The target is the YchJ-like middle NTF2-like domain-containing protein from Bacteroidota.

Target sequence: MTKIKCILEVDMKLCYCHSDKPFESCCEVYLSDSAIPVTAEQLMRSRYTAYAVHDVDYIMQTTHPATRKHYDPRSIKAWAESSIWQKLEVIGTRKGSASDTVGFVEFKAYYFDSVQQPQLHHEYSTFKKVDGTWFFVEGRVL

Starting nanobody, numbered sequentially: EVQLVESGGGVVQPGGSLRLSCVASRIDISKRRMAWYRQTPGNQRDWLATIFKSGVANYADSVKGRFTVSRDNAKNTVYLQMNSLRPEDTALYYCRDYYHGYWGQGTLVTVSS

All structures and binding outcomes here are predicted by computer rather than measured.

The first mutant combines F52Y and K53R in CDR2. The binder's Phe52 rests against the target's Asp33 and Ile36, while Lys53 lies along target Ser32 and Asp33 and hydrogen-bonds to the Leu31 backbone. The pair is computed to be neutral, so the starting design remains the running best. Tyr52 adds a hydrogen bond to target Thr133, and Arg53 trades the Ser32 contact for a salt bridge with Asp33, without a net predicted gain.

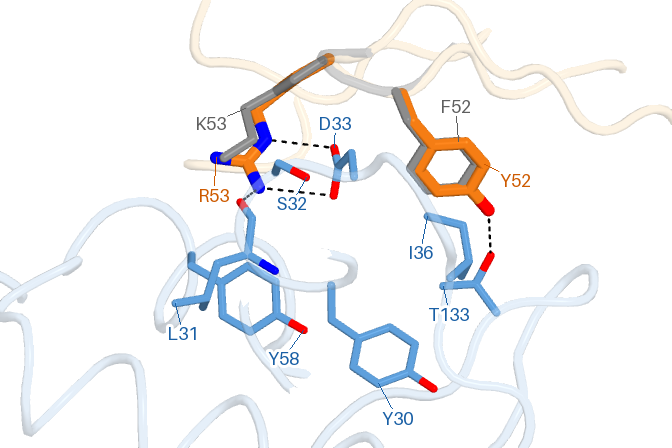
F52Y and K53R near target Leu31, Asp33, Ile36 and Thr133, with old side chains gray, new ones orange and target residues blue. These views use one predicted model apiece and draw its polar contacts as dashes; a bond that most other predictions lack is treated as absent in the text.

R33L in CDR1 comes with F52I. The binder's Arg33 forms a salt bridge with the target's Asp33 and meets Gln61 through packing and a backbone hydrogen bond; Phe52 covers target Ile36. Together the mutations are computed to be strongly unfavorable. No reliable pose emerges. Both replace a flat group with a branched aliphatic one, but their effects cannot be separated.

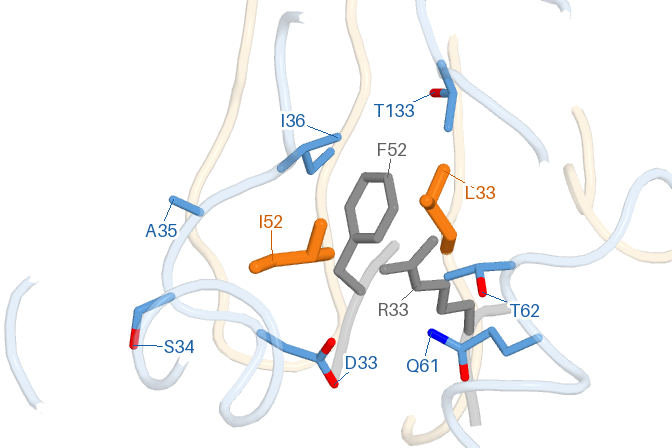
R33L and F52I beside target Asp33, Ile36 and Gln61.

Y98I replaces a CDR3 tyrosine that leans on target Gln61. This is computed to be highly unfavorable. Ile98 only grazes target Phe135, and although new contacts appear elsewhere, binder Arg33 loses Gln61 and Lys53 loses its bond to Leu31. Isoleucine's branching close to the backbone may shift the loop.

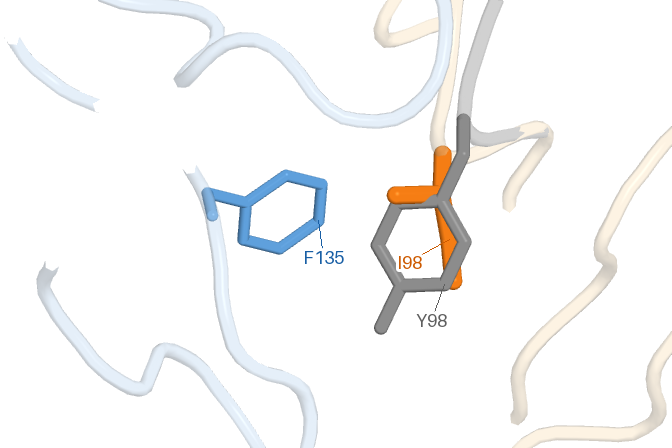
Y98I near target Phe135, with the old binder superimposed on the new pose.

S54I and Y99D change CDR2 and CDR3 together. Ser54 hydrogen-bonds to the backbone of target Asp33, and Tyr99 spreads across target Asp57, Met60, Gln61 and Pro73. The computed effect is very unfavorable, with no dependable pose. Losing the hydroxyl at 54, swapping a broad ring for a carboxylate near Asp57, or both could be responsible.

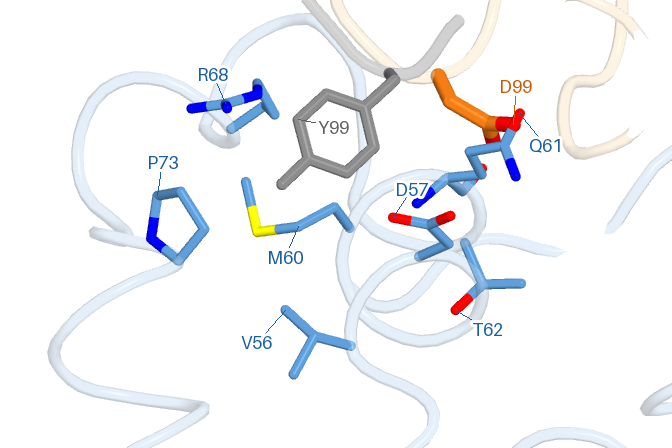
Y99D overlaid on the earlier pose, beside target Asp57, Met60, Gln61 and Pro73.

K31R and K53R turn two binder lysines into arginines. Lys31, in CDR1, makes a backbone hydrogen bond to target Gln61, and Lys53 runs along target Leu31 to Asp33. The pair is computed to be favorable and becomes the running best. Arg31 keeps the Gln61 bond, while Arg53 keeps the Leu31 bond and gains a salt bridge with Asp33. That bridge may help, but it also appeared in the neutral first mutant, and neither mutation is tested alone.

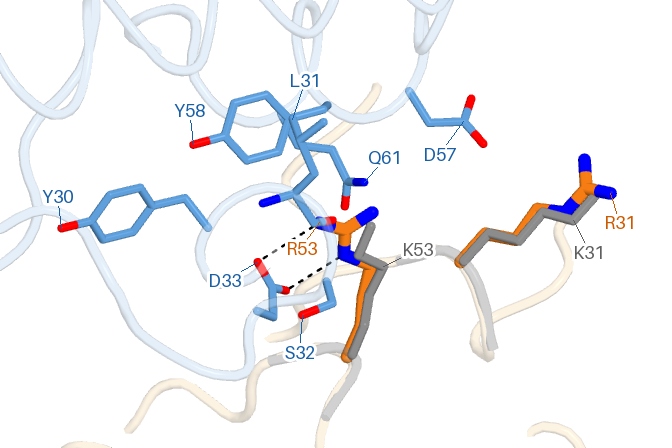
K31R and K53R near target Leu31, Asp33, Asp57 and Gln61.

R33K shortens the binder residue that links target Asp33 and Gln61. Though conservative, it is computed to be severely unfavorable. The complex has no trustworthy pose. Lysine retains the charge, so the shape of arginine's broad, flat end may matter more.

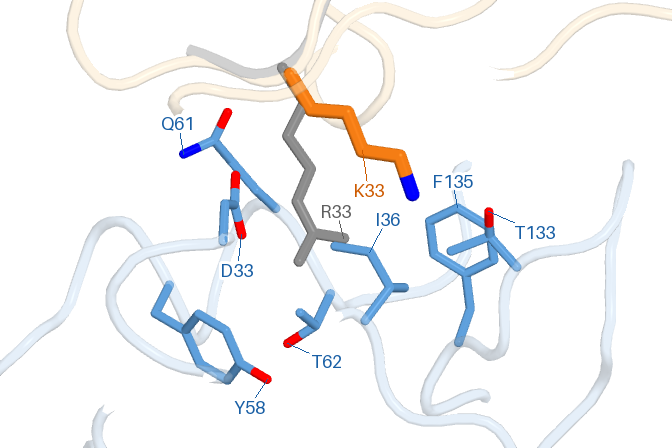
R33K overlaid on the earlier pose, near target Asp33 and Gln61.

S54H puts a ring in place of the small CDR2 serine bonded to the target's Asp33 backbone. The mutation is computed to be markedly unfavorable, and the binding mode becomes uncertain. There is probably little room against this target loop, which would also fit the result with isoleucine.

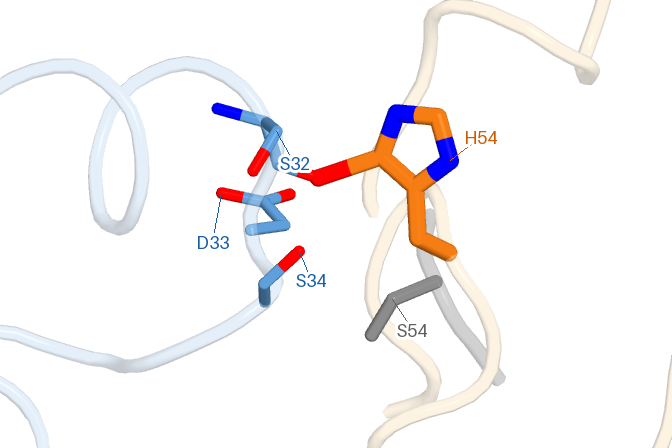
S54H beside target Ser32, Asp33 and Ser34.

R33Q offers a neutral amide where the binder's arginine meets target Asp33 and Gln61. Computed binding shifts far in the unfavorable direction. With no credible pose to inspect, one can only infer that glutamine is too small to fill the site.

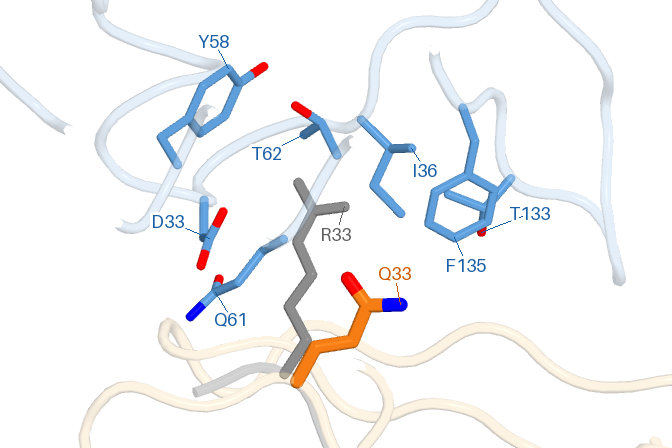
R33Q near target Asp33, Gln61 and Phe135.

R32T alters the CDR1 arginine that forms a salt bridge with target Asp57. It is computed to be strongly unfavorable, leaving no convincing pose. Short, uncharged threonine presumably cannot stand in for that ion pair.

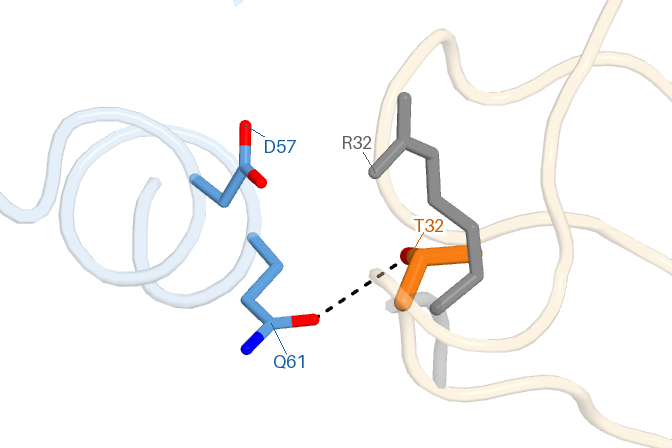
R32T next to target Asp57 and Gln61.

R53N replaces the binder arginine that holds the target's Leu31 backbone and Asp33. The result is computed to be very unfavorable. No pose can be trusted, but lysine and arginine both fit here, suggesting that length and positive charge are what asparagine lacks.

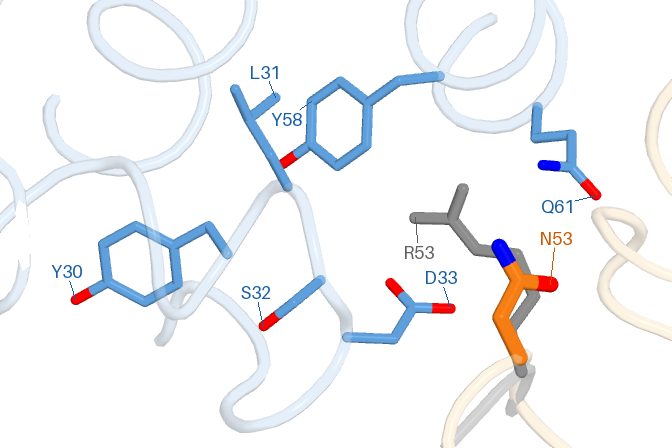
R53N near target Leu31, Ser32 and Asp33.

R33Y exchanges the binder arginine's contacts with target Asp33 and Gln61 for those an aromatic ring can make. It is computed to be favorable, and this mutant takes over as the running best. Tyr33 gives up the salt bridge, keeps both Gln61 contacts and reaches target Phe135. Elsewhere, binder Arg53 gains a salt bridge with Asp57, Tyr37 meets Asp131 and Val56 meets Ser34, while Arg31 loses its Gln61 bond and Tyr99 leaves Asp57. Position 33 seems to need a large, planar side chain more than a charge, which would explain the results with lysine and glutamine.

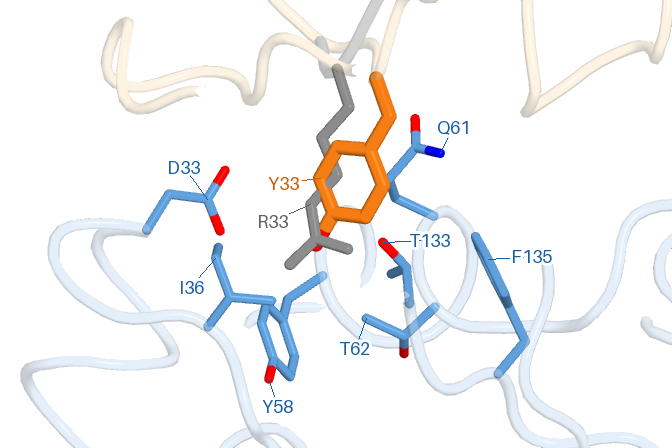
R33Y among target Asp33, Gln61, Thr133 and Phe135.

F52N and Y99H shrink two binder aromatics. Phe52 now touches target Asp33, Ile36 and Thr133, and Tyr99 lies against Met60, Gln61 and Arg68. The combination is computed to be highly unfavorable and yields no reliable pose. Lost nonpolar surface at either site could account for it.

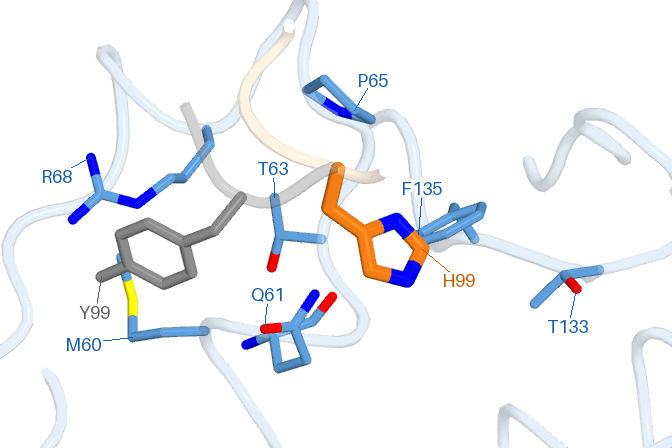
Y99H overlaid on the earlier pose, near target Met60, Gln61 and Arg68.

F52Y, now alone, adds a hydroxyl to the ring that sits on target Asp33, Ile36 and Thr133. The mutation is computed to be favorable and joins the running best. Tyr52 retains that packing and hydrogen-bonds to Thr133. Binder Tyr33 also reaches Thr133, though Tyr98 loses a hydrogen bond to Asp131. The hydroxyl probably helps by finding a partner without disturbing the ring. The same bond brought no net gain in the first mutant, so its value may depend on neighbors such as Tyr33.

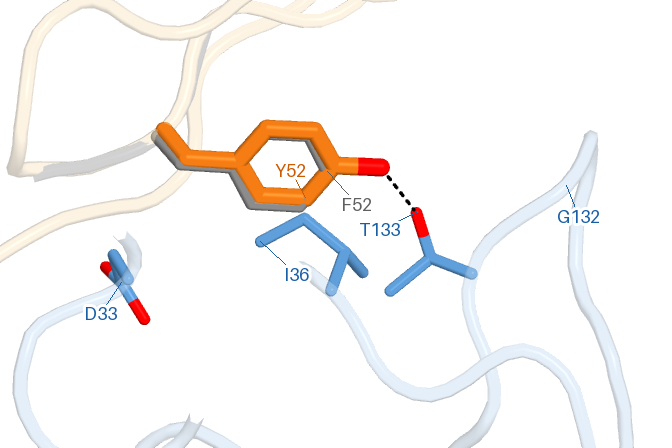
F52Y beside target Asp33, Ile36 and Thr133.

H100E changes a CDR3 histidine that only brushes target Arg68. It is computed to be unfavorable. Glu100 makes just glancing contact with Pro65 and Arg68, forming no salt bridge, while binder Arg32 and Arg53 both lose theirs with Asp57. The cost may therefore be indirect.

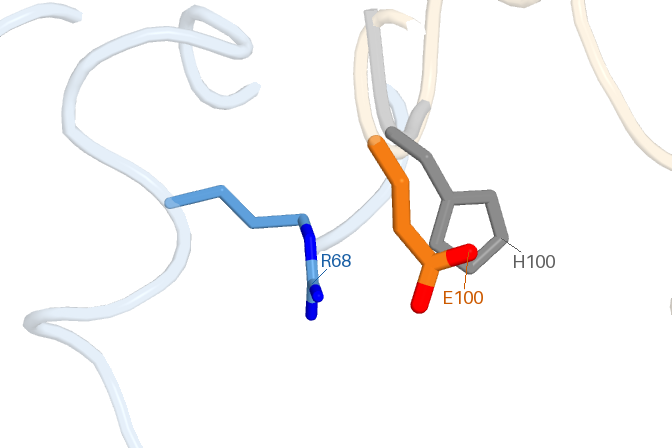
H100E near target Arg68.

Y52D puts a carboxylate in place of the binder ring that covers target Asp33 and Ile36 and bonds to Thr133. The computed outcome is severely unfavorable, with no well-defined pose. Aspartate likely leaves Ile36 uncovered and repels Asp33.

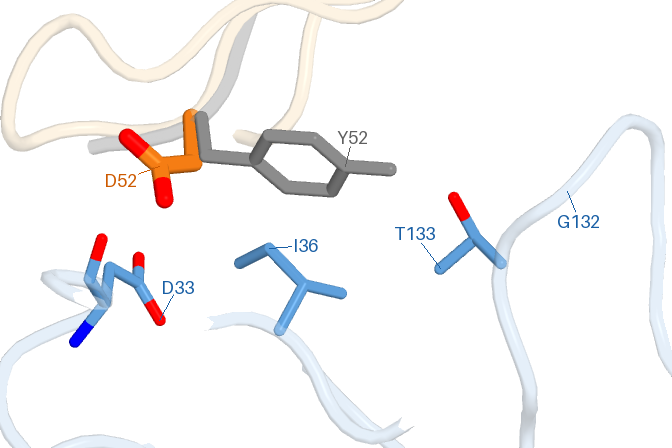
Y52D overlaid on the earlier pose, near target Asp33, Ile36 and Thr133.

Y99R replaces the CDR3 tyrosine that packs against target Met60, Gln61 and Arg68 and makes a backbone hydrogen bond with the last of these. It is computed to be strongly unfavorable. Arg99 forms a salt bridge with Asp57 but sits close to the like-charged Arg68. Binder Arg32 loses Asp57, Tyr37 loses Asp131 and Tyr98 loses its Arg68 bond. Flanked by opposite charges, this site seems best served by a large neutral ring.

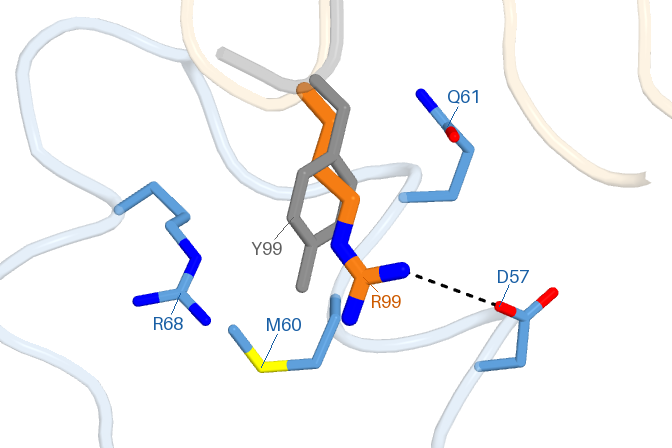
Y99R among target Asp57, Met60, Gln61 and Arg68.

Y98L is paired with H100E in CDR3. Tyr98 now packs against target Val130 and Phe135 and makes a backbone hydrogen bond to Arg68, which His100 lightly touches. The pair is computed to be neutral, and the running best stands. Both new side chains merely skim the target, and binder Arg32 and Arg53 lose their Asp57 bridges while Tyr37 loses Asp131. The contacts do not explain why this fares better than H100E alone.

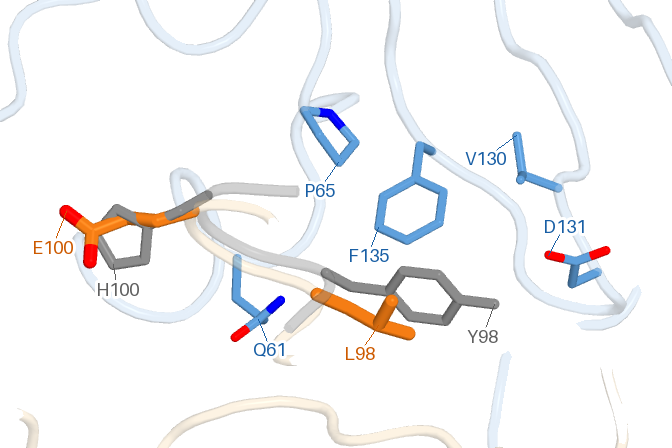
Y98L and H100E, with target Gln61, Pro65, Val130 and Phe135.

Y98L by itself removes the same binder ring from target Val130 and Phe135. Computed binding is essentially unchanged, so the mutation is not carried forward. Leu98 is only in faint contact with Gln61, Pro65 and Arg68, suggesting that the ring is dispensable. The earlier large loss with isoleucine may reflect its branching or the different design it was made in.

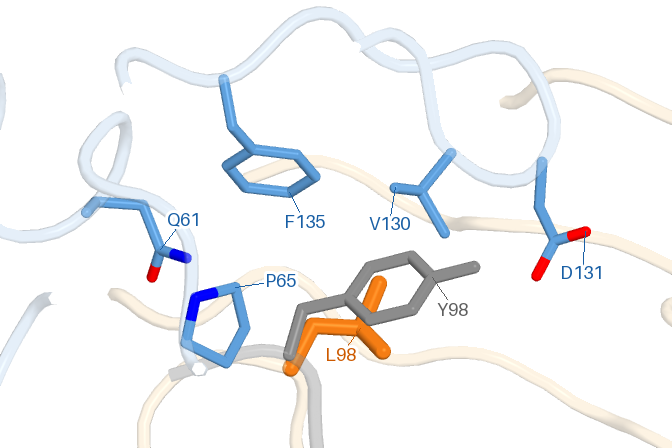
Y98L near target Gln61, Pro65, Val130 and Phe135.

The best design overall carries K31R, R33Y, F52Y and K53R. It is computed to be far more favorable than the start, with a confidently predicted interface.

Final sequence: EVQLVESGGGVVQPGGSLRLSCVASRIDISRRYMAWYRQTPGNQRDWLATIYRSGVANYADSVKGRFTVSRDNAKNTVYLQMNSLRPEDTALYYCRDYYHGYWGQGTLVTVSS

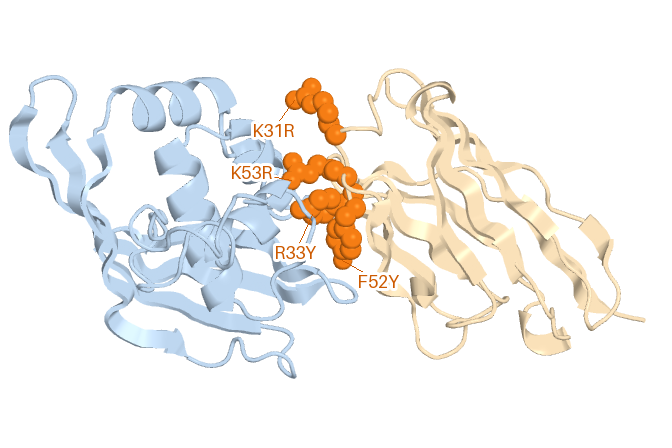
The final complex, with the target pale blue, the binder pale orange and the mutated side chains as orange spheres.

The predictions favor long, positive side chains facing the target's Asp33 and Asp57. Binder Arg31, Arg32 and Arg53 all pair with Asp57 in the final model, and Arg53 also holds Asp33 and the Leu31 backbone. Beside these, the predictions favor aromatic rings: binder Tyr33 on target Gln61, Thr133 and Phe135, Tyr52 on Ile36 with a hydrogen bond to Thr133, and Tyr99 on Met60, Gln61 and Arg68. A small serine suits binder position 54, against the target's Asp33 backbone, and framework Tyr37 and Trp47 cover target Asp131. Position 98 accepts tyrosine or leucine.

The predictions weigh against short neutral residues at binder positions 32 and 53, lysine or glutamine at 33, aspartate at 52, bulk at 54, isoleucine at 98 and charge at 99. Glutamate at 100 brings no predicted benefit.